Biochemist: The target is a YlxR domain-containing protein from Microbacteriaceae: MEPVRTCVGCRSRAPRSSLLRVVAQDSELVVDPSATRPGRGAWLHPVEECLELALKRRAFGRALRVEGTLDTATIRSQFIRTG

The starting nanobody, numbered sequentially like the target, is: QVQLVESGGGLVQAGGSLRLSCAASGSTSSIKTMGWYRQAPGKQRELVAAIISGSIHYYGDFVKGRFTISRGNAKNTVYLQMNSLSVEDTAVYYCAANRWVNVGSDPDYWGQGTQVTVSS

Modelled complex:
Amino acid sequence: MEPVRTCVGCRSRAPRSSLLRVVAQDSELVVDPSATRPGRGAWLHPVEECLELALKRRAFGRALRVEGTLDTATIRSQFIRTG
Amino acid sequence: QVQLVESGGGLVQAGGSLRLSCAASGSTSSIKTMGWYRQAPGKQRELVAAIISGSIHYYGDFVKGRFTISRGNAKNTVYLQMNSLSVEDTAVYYCAANRWVNVGSDPDYWGQGTQVTVSS
């Protein structure tokens, strides 16, 4: 049975292999698709709805144990078409 | 710019299996996500499975372990192994690709679709 993690957006449990890893790097949220970056990670379904829920609830700061403001521009650009 | 070509559809008895293939060509270096959607008559197109960044495997809830998405040895090829098929799986299956890690309803590129028909 593969590892299970909780999506920080919808709060549902899912296999780790179905979730994106998100890390904080220089106070910026970044998707870590290969799950190779050091440090604490948060787990997120690869769907826009879960990203928006997590951002609205400020779930990343708590999950990553990072104080202060986290920049969301990069993770938004990794997730959705802008234009 | 990106062309997607599906193959492997056809007629199969309930309980049977099919393997769909999708090959991407063209300007493929920017593709982050490849996957499969399906649309049955009178229904909305729905996500079946996707591979994100070559490693994350995401499935629609209805799949329930019956389908497996995989990446081929050849770059930019994905497969959908469909087992334990039922009549409710009858649909046109579309390969799709986009440049984001999101498996939302609006991929950048679509294939022409391949028909899968499951008889009882």
């Amino acid at each position: 049975m593969e590892p299970v993690r909780t999506c920080v957006g919808c709060r549902s449990r899912a296999p780790r292999s179905s979730l994106l890893r998100v890390v904080a790097q220089d106070s910026e949220l970044v998707v870590d698709p290969s799950a190779t970056r050091p440090g604490r990670g948060a787990w997120l379904h690869p769907v826009e709805e879960c990203l928006e829920l997590a951002l609205k609830r400020r779930a990343f700061g708590r999950a990553l144990r990072v104080e202060g403001t986290l920049d969301t521009a990069t993770i938004r650009s990794q997730f959705i078409r802008t234009g | 710019q990106v062309q997607l070509v599906e193959s492997g559809g056809g007629l199969v008895q309930a309980g049977g299996s099919l393997r769909l293939s999708c090959a991407a060509s063209g300007s493929t270096s920017s593709i982050k996500t490849m996957g499969w959607y399906r649309q049955a008559p009178g229904k909305q197109r729905e996500l079946v499975a996707a591979i994100i960044s070559g490693s994350i495997h995401y499935y629609g809830d209805f799949v329930k372990g019956r389908f497996t998405i995989s990446r081929g040895n050849a770059k930019n090829t994905v497969y959908l192994q469909m087992n334990s098929l039922s009549v409710e799986d009858t649909a046109v299956y579309y390969c799709a690709a986009n440049r984001w890690v999101n498996v939302g309803s609006d991929p950048d590129y679509w294939g022409q679709g391949t028909q899968v028909t499951v008889s009882s």

Structural biologist: None of these binders has been made or tested; all structures and binding effects are predictions.

Biochemist: Round one changes the binder's CDR2, with I to L at position 52 and I to S at position 56. What happens?

Structural biologist: The variant is predicted to bind much more weakly. In the parent, the best design so far, I52 rests against target P46, and I56 against target S18 and L19. The variant cannot be placed reliably, so lost hydrophobic contact is only a possible cause.

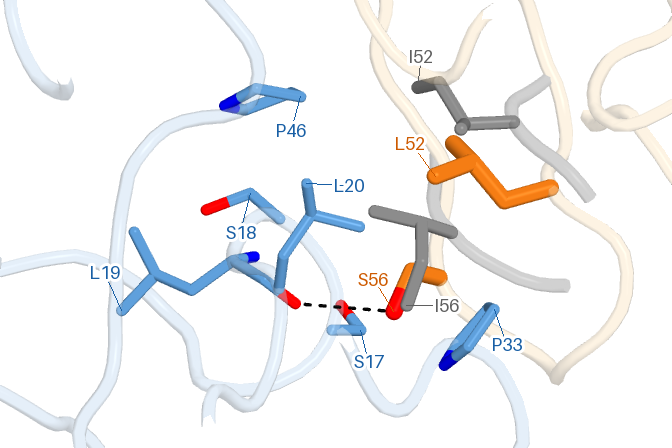
I to L at position 52 and I to S at position 56 near target S18, L19 and P46, with old side chains gray, new ones orange and target residues blue. These views use one predicted model apiece and draw its polar contacts as dashes; the discussion ignores those that don't recur across predictions.

Biochemist: What about N to M at position 102 with D to K at position 108, in CDR3?

Structural biologist: That is predicted to be deleterious. M102 touches target F79 and I80 but lacks asparagine's hydrogen bond to the target's E48 backbone. The charge reversal removes a salt bridge to target R81, and binder S55 also loses its bond to target P33.

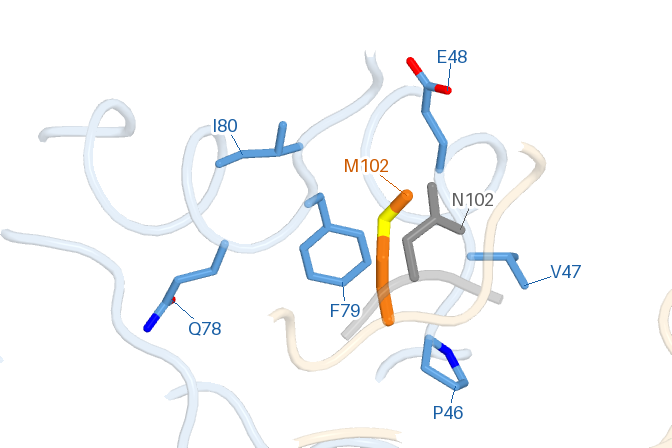
N to M at position 102, with target E48, F79 and I80.

Biochemist: And I to L at position 52 with P to L at position 107?

Structural biologist: Predicted binding is weaker. The nanobody sits differently, with L52 against target L20 and P33 instead of P46, while position 107 loses a glancing contact with target R81. Isoleucine's branching may suit the original arrangement better.

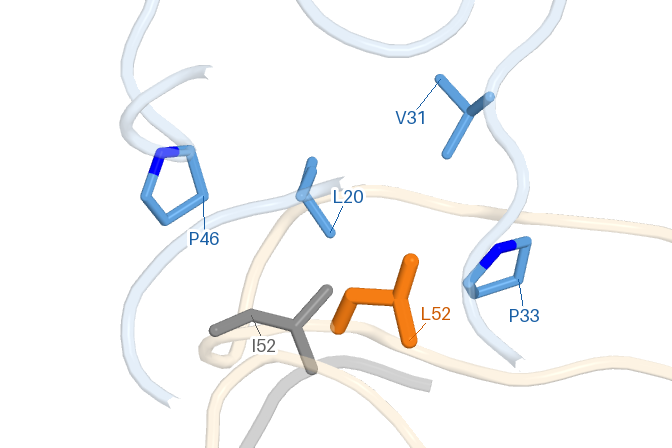
I to L at position 52, with target L20, P33 and P46.

Biochemist: Round four pairs I to D at position 52 with Y to M at position 58. How does it fare?

Structural biologist: It is predicted to be strongly deleterious. Both parent residues lie against target P46, and Y58 also meets target V47. No dependable arrangement emerges for the variant, though a carboxylate plausibly suits this nonpolar patch poorly.

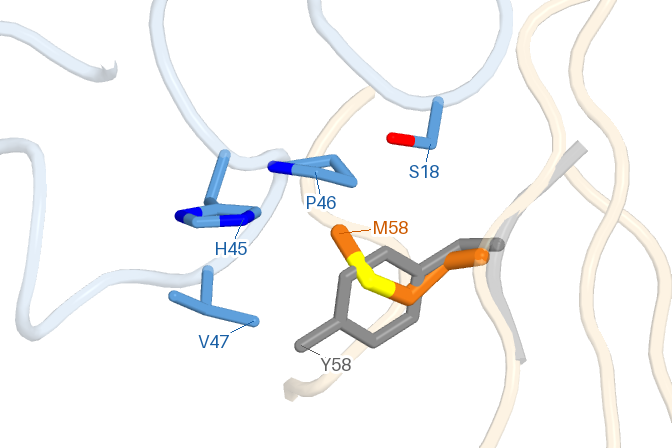
Y to M at position 58, overlaid on the parent's pose near target P46 and V47.

Biochemist: What of Y to V at position 58 with W to T at position 100?

Structural biologist: This variant is predicted to bind more weakly. W100 normally spans target Q78 to R81 and hydrogen-bonds to the backbone of S77 and I80. With both aromatic side chains gone, the binder shifts: T100 meets target S17, and V58 meets target V31 and P33.

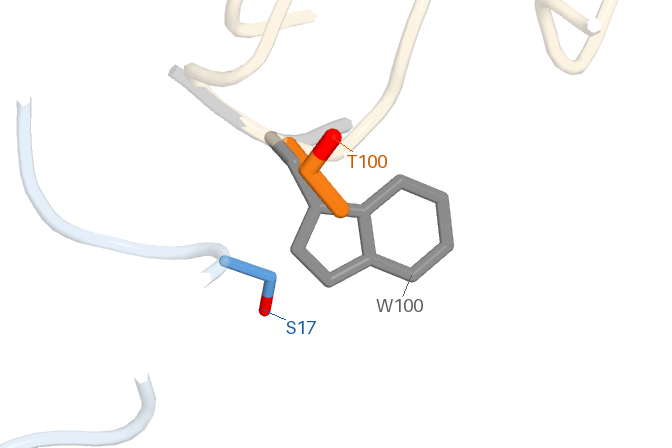
W to T at position 100 near target S17, with the parent overlaid on the variant's pose.

Biochemist: And W to E at position 100 with D to W at position 106?

Structural biologist: The pair is predicted to be deleterious. In an altered pose, E100 touches target S17 and lies near target E2, a like charge. W106 finds no steady partner, whereas D106 makes a backbone hydrogen bond with target R81.

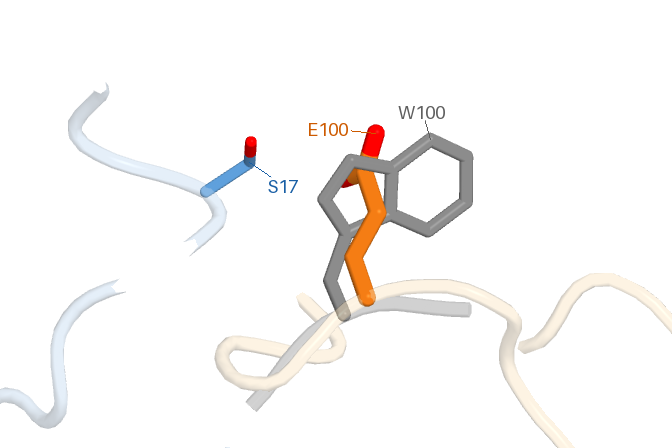
W to E at position 100 near target S17, with the parent overlaid on the variant's pose.

Biochemist: Round seven brings I to V at position 56 and P to L at position 107. What follows?

Structural biologist: It is predicted to bind more tightly and becomes the parent. V56 keeps target S18 and L19 and adds L20, while L107 makes no lasting contact where proline grazes target R81. Valine may fit more snugly, but neither substitution appears alone, so the credit cannot be assigned.

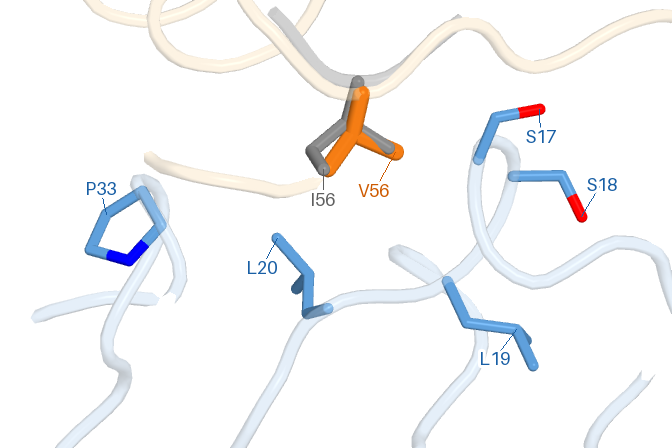
I to V at position 56, with target S18, L19 and L20.

Biochemist: How about Y to V at position 58 with W to N at position 100?

Structural biologist: Weaker binding is predicted. Position 58 leaves target H45, P46 and V47 for V31 and P33, and position 100 leaves target F79, I80 and R81 for S17. This echoes round five, suggesting that one or both aromatics hold the binder's orientation.

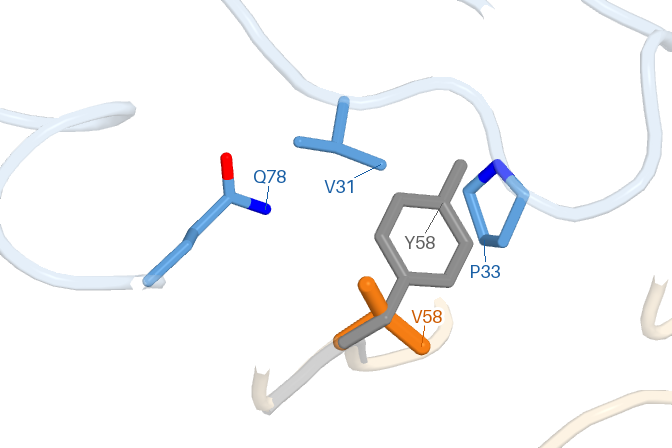
Y to V at position 58 near target V31 and P33, with the parent overlaid on the variant's pose.

Biochemist: And S to R at position 55 with V to L at position 101?

Structural biologist: Together they are predicted to be beneficial, and both carry forward. R55 keeps serine's hydrogen bond to the target's P33 backbone, adds one to the L19 backbone and touches S34 and A35, probably thanks to its longer reach. L101 retains target V31 and the backbone bond with Q78 but loses L20 and F79. Binder W100 also gains a bond to the target's I80 backbone.

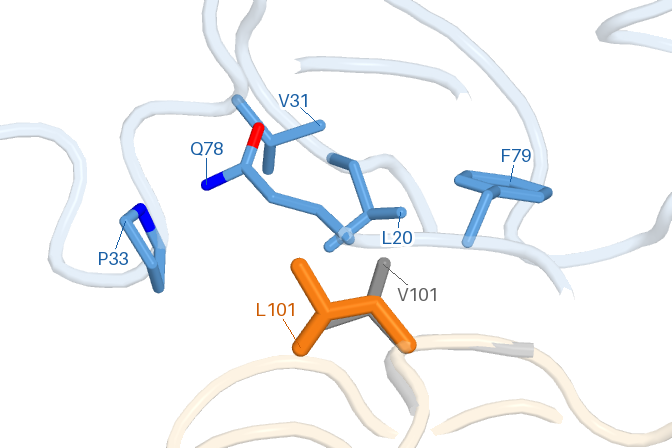
V to L at position 101, with target L20, V31, Q78 and F79.

Biochemist: Round ten has I to P at position 52 and D to G at position 106. What is the result?

Structural biologist: It is predicted to bind more weakly. Local contacts don't explain this, as position 52 still meets target P46 and position 106 still grazes target R81. The effect may be indirect: binder R55 loses its P33 bond and S34 contact on the target and approaches positively charged R16, while binder L101 loses packing against target Q78.

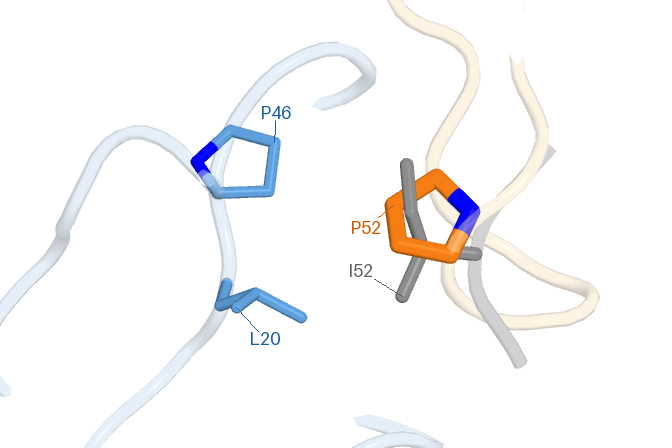
I to P at position 52, with target L20 and P46.

Biochemist: What about S to L at position 53 with L to V at position 101?

Structural biologist: Tighter binding is predicted, making this the new parent. L53 meets target P33, as serine does, but offers the ring more nonpolar surface. The restored V101 trades target V31 for L20 and F79 and keeps the Q78 backbone bond. Either could help, although binder R55 loses touch with target S34.

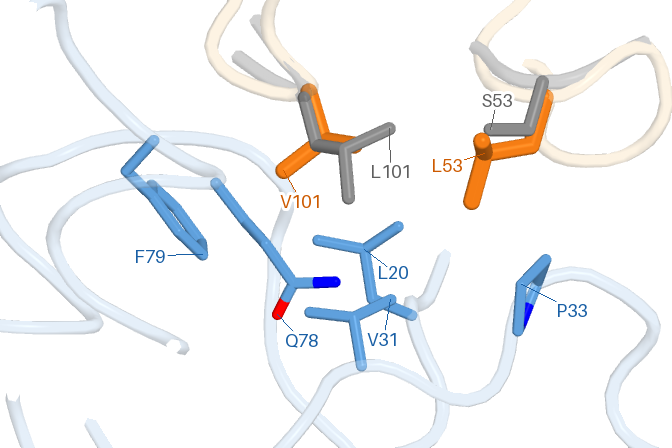
S to L at position 53 and L to V at position 101, with target L20, P33, Q78 and F79.

Biochemist: And Y to S at position 58 with N to F at position 102?

Structural biologist: That is predicted to be strongly deleterious. Serine only brushes target P46, where tyrosine covers H45 through V47. F102 still meets target F79, but its ring cannot replace asparagine's hydrogen bond to the target's E48 backbone.

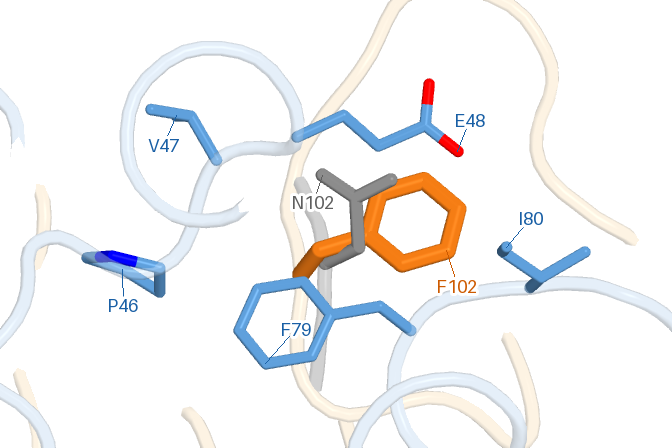
N to F at position 102, with target E48 and F79.

Biochemist: Round thirteen combines I to M at position 52 with R to D at position 55. How does it compare?

Structural biologist: It is predicted to bind far more weakly. M52 still reaches target P46, but D55 merely grazes target S17, giving up the L19 bond and A35 contact. Aspartate is short and lacks arginine's hydrogen-bond donors, which may matter. Binder Y58 also loses target H45, though binder H57 gains a bond to target S17.

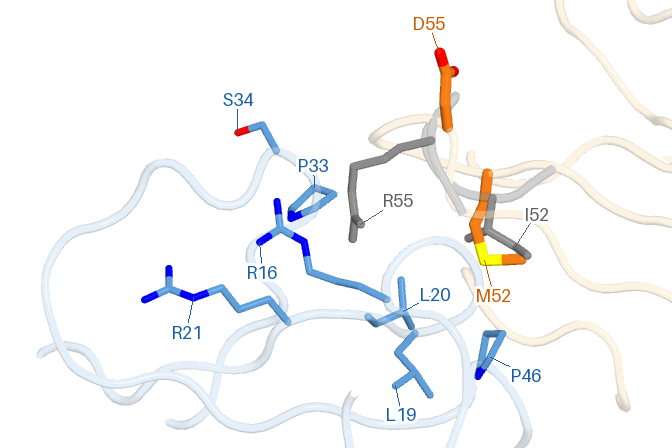
I to M at position 52 and R to D at position 55, with target L19, P33 and P46.

Biochemist: What of R to Q at position 99 with N to L at position 102?

Structural biologist: Much weaker binding is predicted. Q99 removes a positive charge near target R81 but makes no stable contact. L102 lies against target V47, E48 and F79 without the E48 backbone bond, suggesting that packing does not replace that polar link.

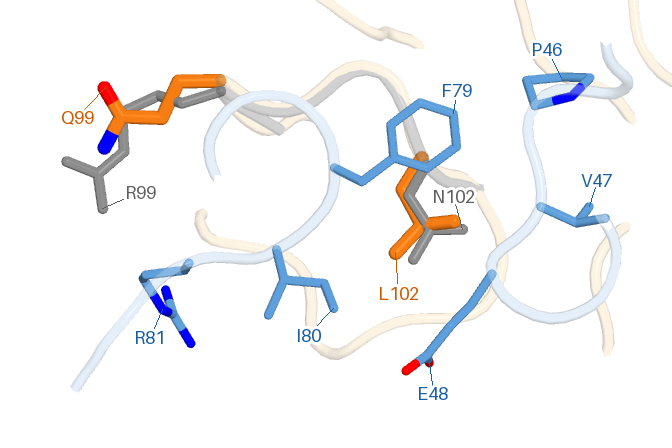
R to Q at position 99 and N to L at position 102, with target V47, E48, F79 and R81.

Biochemist: And I to R at position 52 with V to P at position 101?

Structural biologist: These are predicted to be strongly deleterious. The variant has no trustworthy placement, so any reason is inference. Arginine would bring bulk and charge to target P46, and proline lacks the backbone NH that valine may use in pairing with target Q78.

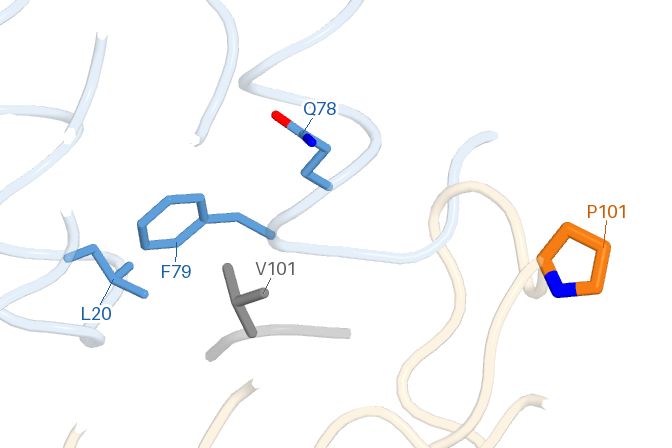
V to P at position 101, overlaid on the parent's pose near target L20, Q78 and F79.

Biochemist: How about W to Q at position 100 with N to Y at position 102?

Structural biologist: The variant is predicted to bind more weakly. Q100 keeps target Q78 through I80, including the I80 bond, but loses the S77 bond and R81 contact. Y102 touches target E48 and F79 without asparagine's hydrogen bond.

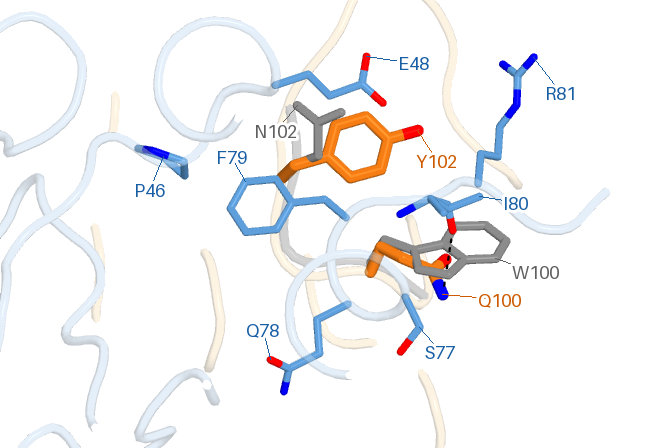
W to Q at position 100 and N to Y at position 102, with target E48 and S77 through R81.

Biochemist: Which design is best overall?

Structural biologist: The parent from round eleven, which is predicted to bind much more tightly than the start, with a confidently modelled interface. It carries S to L at position 53, S to R at position 55, I to V at position 56 and P to L at position 107.

Its sequence is: QVQLVESGGGLVQAGGSLRLSCAASGSTSSIKTMGWYRQAPGKQRELVAAIILGRVHYYGDFVKGRFTISRGNAKNTVYLQMNSLSVEDTAVYYCAANRWVNVGSDLDYWGQGTQVTVSS

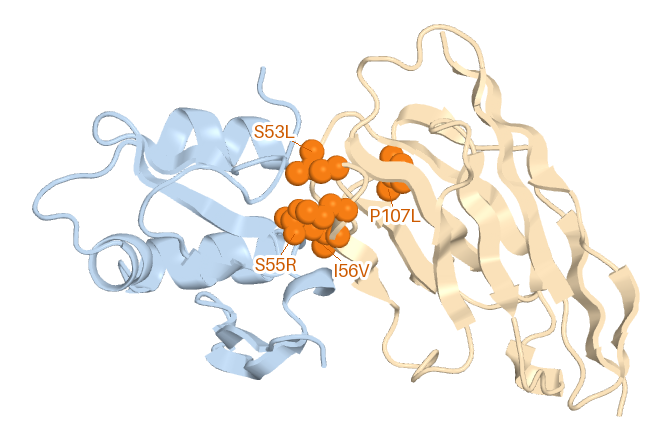
The final complex, with the target pale blue, the binder pale orange and side chains that differ from the start as orange spheres.

Biochemist: What does this target want from a binder?

Structural biologist: The predictions favor nonpolar packing combined with hydrogen bonds to the target's backbone. In CDR2, that means I52 and aromatic Y58 around target P46, leucine at 53 against target P33, compact V56 along target S18 to L20, and a long donor, R55, reaching target L19.

In CDR3, they favor bulky W100 across target S77 to R81, V101 against target L20 and F79, the small amide of N102 bonding to target E48, and acidic D108 opposite target R81. Binder H57, V101 and V103 pair backbone to backbone with target S17, Q78 and P46, respectively.

They disfavor replacing I52 or N102, losing the aromatics at 58 and 100, and placing aspartate at 55, serine at 56, proline at 101 or lysine at 108. Because the substitutions all come in pairs, each single-position preference remains an inference.